The target was an SH3 domain-containing protein from Streptomyces, and the sequence used may represent only one domain of it. Its binding site centred on the loop from R45 to D52, where small residues and exposed backbone lay between two arginines, R45 and R51. The strand residues W19, G53, T54 and V55 and the loop residues G10 and Y23 completed the site.

Target sequence: MFSDGLRLRGGPGAHEPVWGQLYESDTLTVTECQGNWAHVRLEGRSAGGLRDGTVGWSASRYVLPAPVPEISRALPPGC

Starting antibody Fv: VH: QVQLQQPGTDLVKPGASVKLSCKASGYTFTSYWTHWVKQRPGQGLEWIGNINPEIGRINQNEKFKNKATLTVDKSSSTAYMHLSSLTSEDSAVYYCAIERYSREYWGQGTTLTVSS VL: DIVMTQSQKFMSTSVGDRVSVTCKASQNIGSNVAWYQQKPGQSPKALIYSASSRASGVPDRFTGSGSGTDFTLTISDVQSEDLTEYFCEQAPMLPFTFGGGTKLEIK

Structure prediction before any mutation:
Amino acid sequence: MFSDGLRLRGGPGAHEPVWGQLYESDTLTVTECQGNWAHVRLEGRSAGGLRDGTVGWSASRYVLPAPVPEISRALPPGC
Amino acid sequence: QVQLQQPGTDLVKPGASVKLSCKASGYTFTSYWTHWVKQRPGQGLEWIGNINPEIGRINQNEKFKNKATLTVDKSSSTAYMHLSSLTSEDSAVYYCAIERYSREYWGQGTTLTVSS
Amino acid sequence: DIVMTQSQKFMSTSVGDRVSVTCKASQNIGSNVAWYQQKPGQSPKALIYSASSRASGVPDRFTGSGSGTDFTLTISDVQSEDLTEYFCEQAPMLPFTFGGGTKLEIK
């Protein structure tokens, strides 16, 4: 998860538009899952310059149990 | 207490350049992206871009690609925006801002007037 | 770029009323909307982030709602200091963009 970052999308699917990138140093809260997709909220400073509190969808395998440090251990609905 | 200090006004001639400053205090300057926003009467607010003071990474609105250059000076905790080839379209209030702990802190803004 | 449209430039209201300011995004942005208040001669002040979360220190009379493309800032029990200008902002897609603003006036 280095040079390209993890895509943050507008919806739970590979066809959904990409809104931005998330990086290993980003702190994320997973709020729900739908299939292989996790809804995440950005907590605090973004390495990619996104606003604090930005929400969107990412492939769940990269955030549950992904190498994104600081992810909450609590499992949300659908996860 | 978080503060972003900007000069209140600047008067410049068309064709010149100006370097606007935003001096940070009350927080760790390198820990937060600094944003720049332009406001003209009747044009509303326009996001110019942001800069990560730790690593110098910049996201910039393409509209301002050839107009604005964002830099920082870590030693003085100051963000800068250089505006080039000034025209009357550049007359505006320019704000710097940060987001910290679900709050936004804005400078008071610099009113730039470009006049012959 | 995502266009944020505030269709009403001006709205009239009275102290004590309930008023709703609307904002429409040109494409789905989920809940990634912030609302700002700006008084004359002052910098913008963040009121709402993530469509419905109040920023620290913002009175309960300010509420935000909506998702997708249609968003609303509602001010209940309008106070005289609330008769000023409000902007929405989308934040998921760079460049971040603002609505054109809605100015609340005394009726």

All structures and binding outcomes here were computed, and none was measured. Heavy-chain residues carry the prefix H:, light-chain residues carry L:, and target residues have no prefix. Numbering runs sequentially along each chain and follows no antibody scheme.

In the starting design, the first running best, the heavy chain followed the target loop. H:S31 and H:E54 engaged R45, H:W33 lay along A47 to G49, and H:N50, H:N59 and H:E99 hydrogen-bonded to the loop's backbone. The light chain met R51 through L:E89, L:A91 and L:F96, W19 through L:P92 and L:M93, and the G53 to V55 strand through L:N32 and L:S50.

The first variant carried L:F96->E and was predicted to bind more weakly than the running best. In CDR-L3, L:F96 had rested against R51, and with glutamate there the complex could not be modelled reliably. An acid might seem a natural partner for arginine, but L:E89 already supplied one. The edit probably traded a useful aromatic surface for a crowded negative charge.

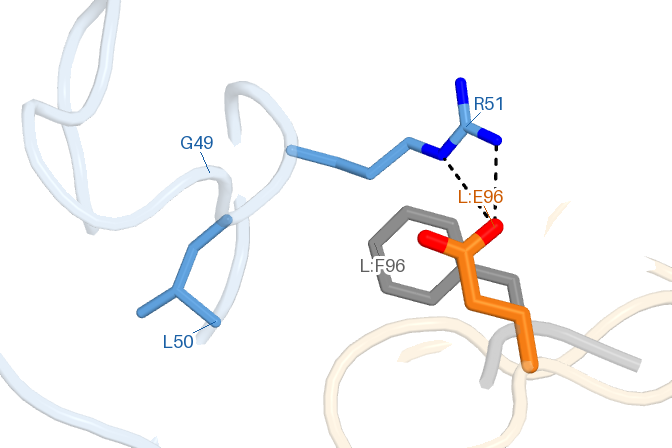
L:F96->E is shown near G49, L50 and R51, with the old side chain gray, the new one orange and the target's residues blue. Each close-up shows one of several predicted models, with close polar atoms joined by dashes; the text follows the consensus of the predictions, so the two can differ.

Next to the running best, the L:E89->D + L:F96->L variant was predicted to bind far worse. Both edits altered partners of R51, and no dependable binding arrangement emerged. Aspartate may have been too short to keep the salt bridge of L:E89, while leucine lacked the flat ring of L:F96. Their separate costs could not be told apart.

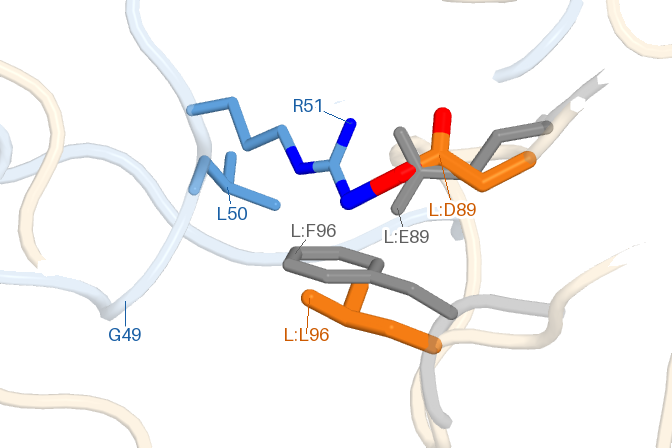
L:E89->D + L:F96->L is shown with target residues G49, L50 and R51.

Per the model, H:R57->I + H:E99->Y probably lowered affinity for the target. H:R57 in CDR-H2 had only grazed Y23, A47 and G48, whereas H:E99 in CDR-H3 had hydrogen-bonded to the backbone of D52. The variant's placement was uncertain. Replacing that acid with a bulky ring was a plausible cause, although the isoleucine could also have contributed.

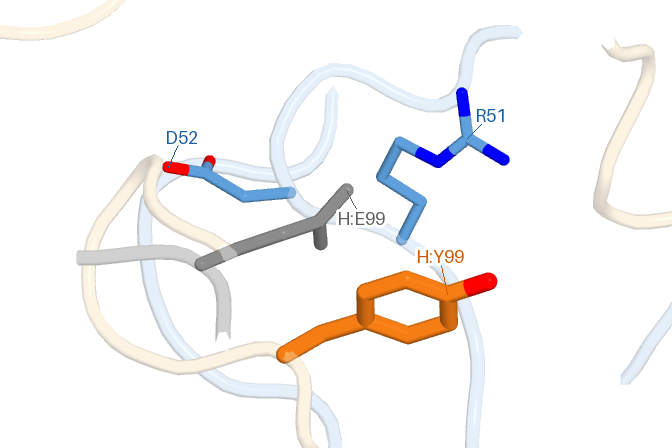
H:E99->Y is shown beside R51 and D52.

H:E54->W + L:P92->L likely disfavored complex formation. H:E54 had formed a salt bridge with R45, and L:P92 had sat against W19, but the variant gave no trustworthy complex for comparison. Tryptophan could not supply the charge, and leucine gave up the ring with which proline restrains a loop. Either change might have mattered.

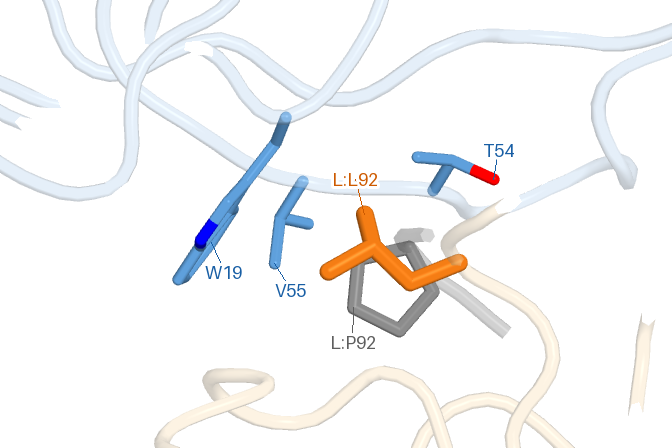
L:P92->L is shown with W19, T54 and V55.

Evaluated next was H:Y32->F + H:W33->Y, which was expected to bind far more weakly than the running best. In CDR-H1, H:Y32 had merely brushed R45, but H:W33 had covered A47, G48 and G49 and hydrogen-bonded to the backbone of S46. No clear binding mode remained. Glycine-rich backbone offers a flat surface suited to a broad indole, so the smaller tyrosine was the likelier culprit, though it was not tested alone.

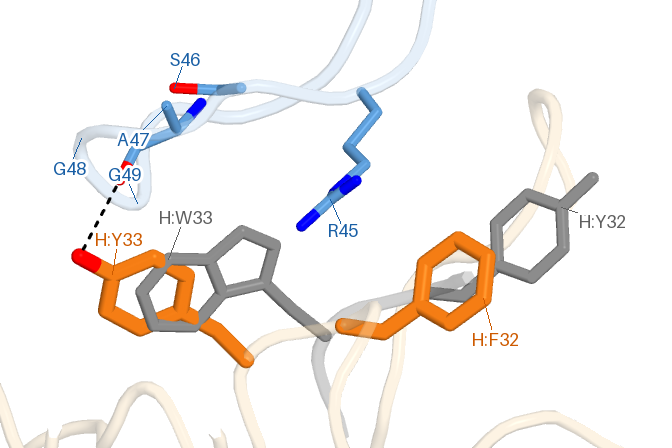
H:Y32->F + H:W33->Y is shown along the target loop from R45 to G49.

Compared with the running best, the H:N52->D variant bound the target better in the prediction. This CDR-H2 asparagine had made no lasting contact, whereas aspartate formed a salt bridge with R45. The two side chains are almost the same shape, so the edit probably added a complementary charge with little disturbance. It was carried forward. In this new running best, H:R57 also lay against Y23 and bonded to the backbone of A47, and H:E104 paired with R51.

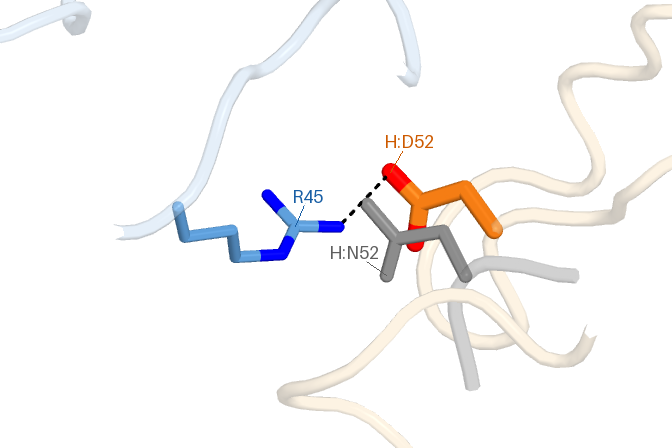
H:N52->D is shown next to R45.

According to the model, L:S31->T + L:P92->D probably lowered affinity sharply. L:S31 in CDR-L1 had been at the fringe of V55, while L:P92 had contacted W19, and the variant could not be placed with confidence. A charged aspartate seemed a poor substitute for proline against an aromatic face. Both replacements of L:P92 had now accompanied losses, though each came with another edit.

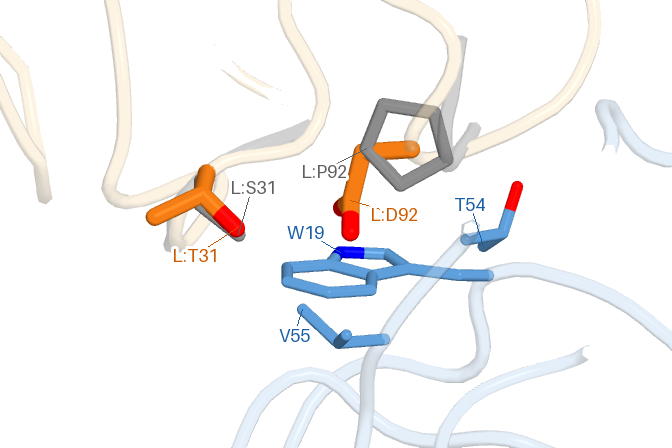
L:S31->T + L:P92->D is shown near W19, T54 and V55, with the variant laid onto the earlier design's pose.

L:N32->S likely disfavored complex formation, and by a wide margin. The CDR-L1 asparagine had leaned on T54 and hydrogen-bonded to the backbone of V55. With serine, the model found no convincing fit. Serine is polar too, but it was probably too short to reach the strand as the amide had.

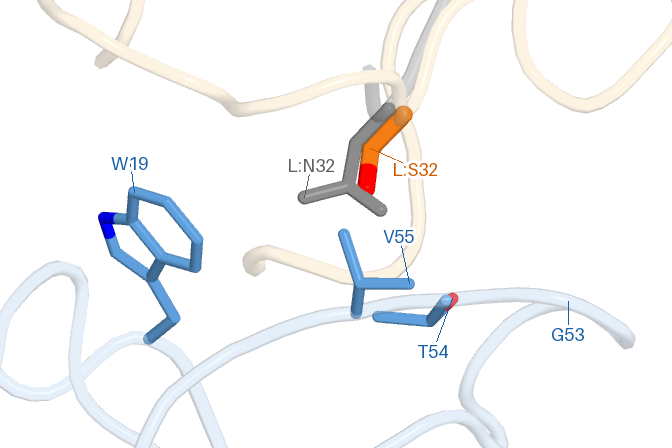
L:N32->S is shown near W19 and G53 to V55, with the variant overlaid on the earlier design's pose.

The variant H:S31->G + L:F96->S was computed to bind far more weakly than the running best. H:S31 had bonded to R45 through its backbone, and L:F96 had lain against R51 in the starting design. The new complex was too uncertain to read. Glycine may have loosened CDR-H1, while serine, like the earlier glutamate and leucine, removed the aromatic ring at L:96.

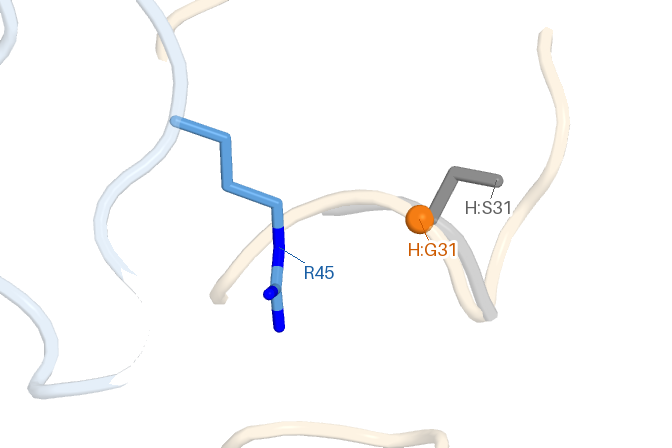
H:S31->G is shown with R45.

Next to the running best, the L:Y49->L variant was predicted to bind about equally well. Neither tyrosine nor leucine at this framework position made a persistent contact with the target, which fitted the neutral result. Elsewhere, L:L94 came to rest against L50 without an evident benefit. The edit was not kept.

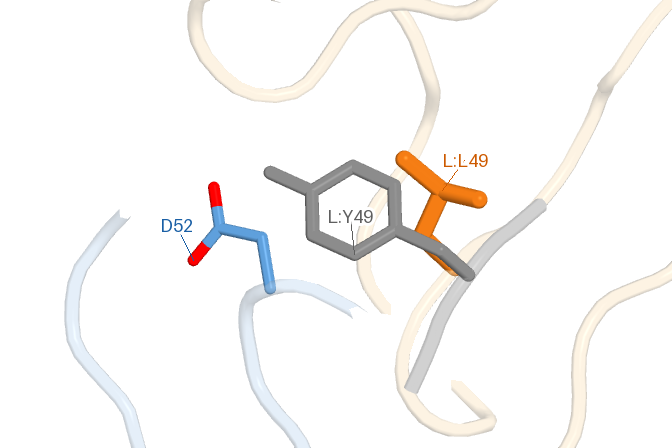
L:Y49->L is shown with target residue D52.

Per the model, L:N32->L probably reduced affinity greatly. No reliable complex took the place of the one in which asparagine met T54 and V55. Leucine is close to asparagine in size but cannot hydrogen-bond through its side chain. Taken with the serine result, this suggested that the position needed both reach and a polar end.

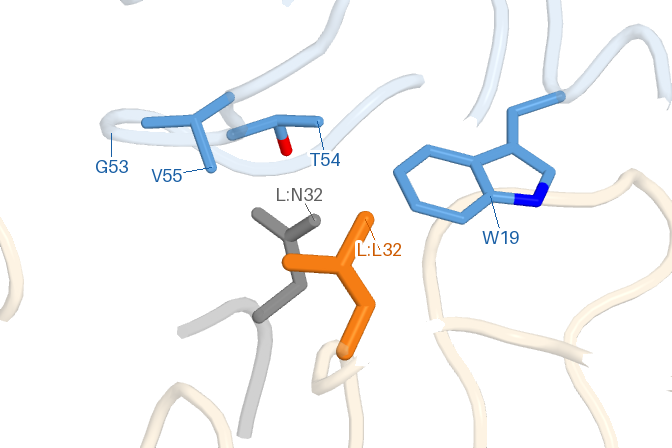
L:N32->L is shown facing W19, G53, T54 and V55.

H:S31->G + H:W33->P likely disfavored complex formation strongly. Glycine lost the backbone hydrogen bond to R45 and only skimmed that residue. H:W33 had spanned R45 and A47 to G49 and bonded to S46, whereas proline made just glancing contact with R45 and S46. New contacts elsewhere, from H:E99 to R51, H:S102 to D52 and L:F96 to L50, did not compensate. The missing indole offered a ready explanation, but both edits could also have reshaped CDR-H1.

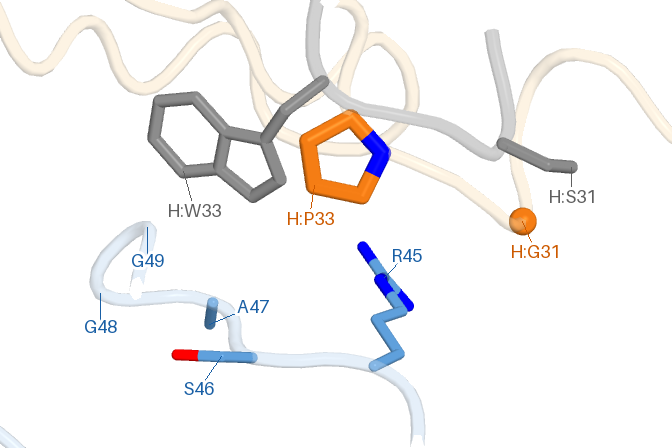
H:S31->G + H:W33->P is shown against R45, S46, A47, G48 and G49.

With H:S31->Q, the binder was expected to bind about as strongly as the running best. Glutamine kept the hydrogen bond that serine had made to R45. Because that bond came from the binder's main chain, a longer side chain apparently neither helped nor hindered it. Serine was retained.

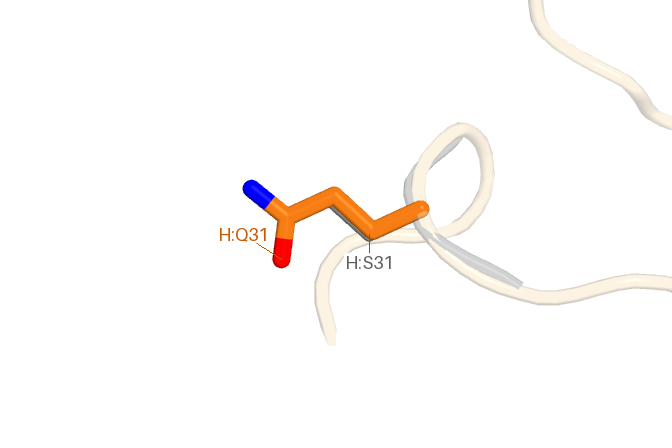
H:S31->Q is shown, with no target residue close enough to be drawn.

Set beside the running best, the H:R57->V + L:N32->L variant bound far worse in the model. H:R57 had contacted Y23 and the backbone of A47, L:N32 had held the strand at T54 and V55, and the variant's position on the target was unresolved. Since L:N32->L had caused a large predicted loss by itself, the result said little about valine at H:57.

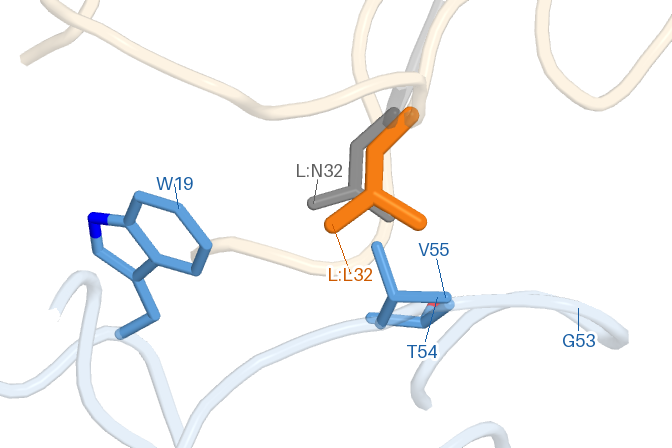
L:N32->L is shown near W19, G53, T54 and V55, with the variant superimposed on the earlier design's pose.

By the model's estimate, H:R57->K + L:L94->F probably boosted affinity. Lysine gave up arginine's bond to A47 and hydrogen-bonded to Y23. In CDR-L3, L:L94 had hardly reached W19, whereas phenylalanine settled against G49 and L50, where a ring could cover exposed backbone and a nonpolar side chain. H:E99 gained contact with R51 and H:S102 a backbone hydrogen bond to D52, while H:E104 lost its salt bridge with R51. Neither edit could be credited alone, and both entered the running best.

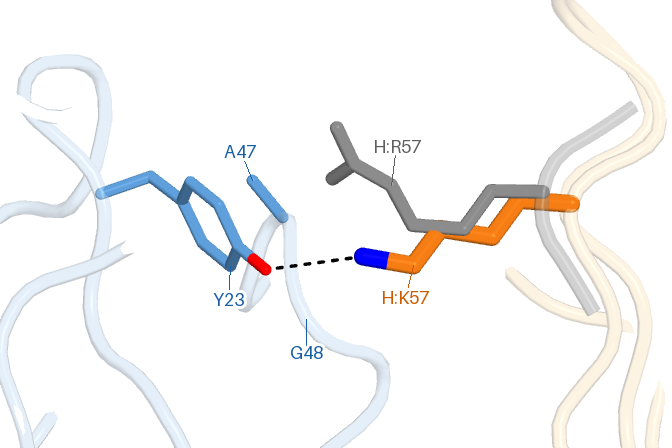
H:R57->K is shown with Y23, A47 and G48.

H:E99->Q + L:A91->Y likely favored complex formation over that running best. Glutamine stayed against R51 but lost glutamate's hydrogen bond to the backbone of D52. Tyrosine kept alanine's contact with R51 and extended to T54. H:E104 regained its salt bridge with R51, while H:S102 lost its bonds to D52 and L:S50 its bond to G53. Fuller packing and a rearranged charge pairing around R51 may have outweighed those losses, though the two edits were never separated. Both were kept.

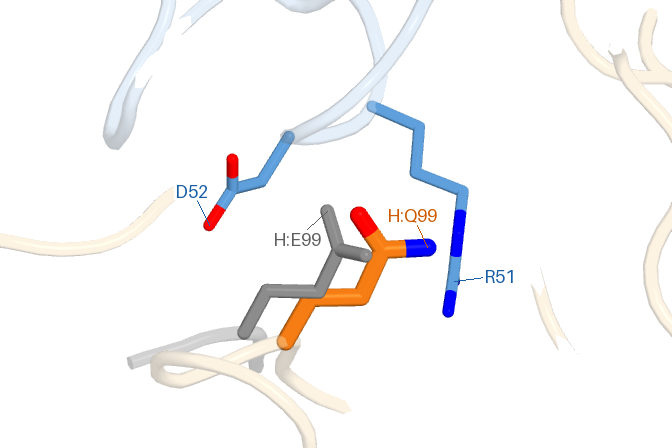
H:E99->Q is shown beside R51 and D52.

That variant was the best overall. It combined H:N52->D + H:R57->K + H:E99->Q + L:A91->Y + L:L94->F, had a confidently modelled interface, and was predicted to bind far better than the starting design.

Final antibody Fv: VH: QVQLQQPGTDLVKPGASVKLSCKASGYTFTSYWTHWVKQRPGQGLEWIGNIDPEIGKINQNEKFKNKATLTVDKSSSTAYMHLSSLTSEDSAVYYCAIQRYSREYWGQGTTLTVSS VL: DIVMTQSQKFMSTSVGDRVSVTCKASQNIGSNVAWYQQKPGQSPKALIYSASSRASGVPDRFTGSGSGTDFTLTISDVQSEDLTEYFCEQYPMFPFTFGGGTKLEIK

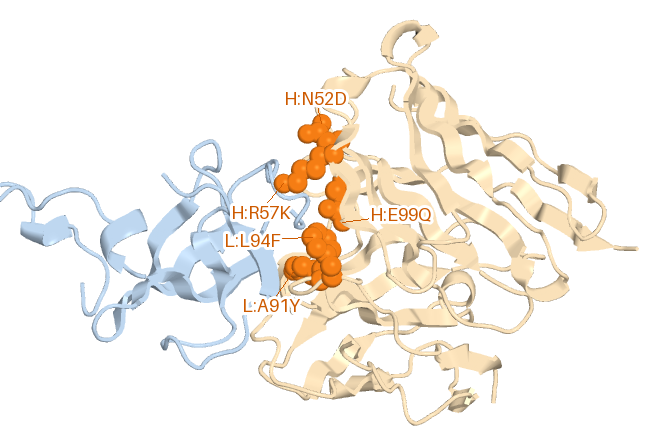
The whole final complex is shown with the target pale blue, the binder pale orange and the side chains that differ from the start as orange spheres.

For this target, the predictions favored a binder that paired each arginine with an acid and covered the backbone between them. R45 suited a short acid at H:52, the only gain traced to a single edit. R51 was best served by H:E104 together with packing from H:Q99 and L:Y91. The intervening loop favored broad aromatic rings at H:W33 and L:F94, with the amides of H:N50 and H:N59 bonding to its backbone. At the edges, L:N32 provided an amide of suitable length for the strand at V55, L:P92 and L:M93 offered nonpolar surface to W19, and H:K57 reached Y23.

The predictions argued most directly against a shorter or nonpolar residue at L:32 and an acid at L:96. Evidence from paired edits also discouraged shrinking H:W33 or replacing L:P92, and suggested caution with L:E89 and H:E54. Glutamine at H:31 and leucine at L:49 were tolerated, but brought no predicted advantage.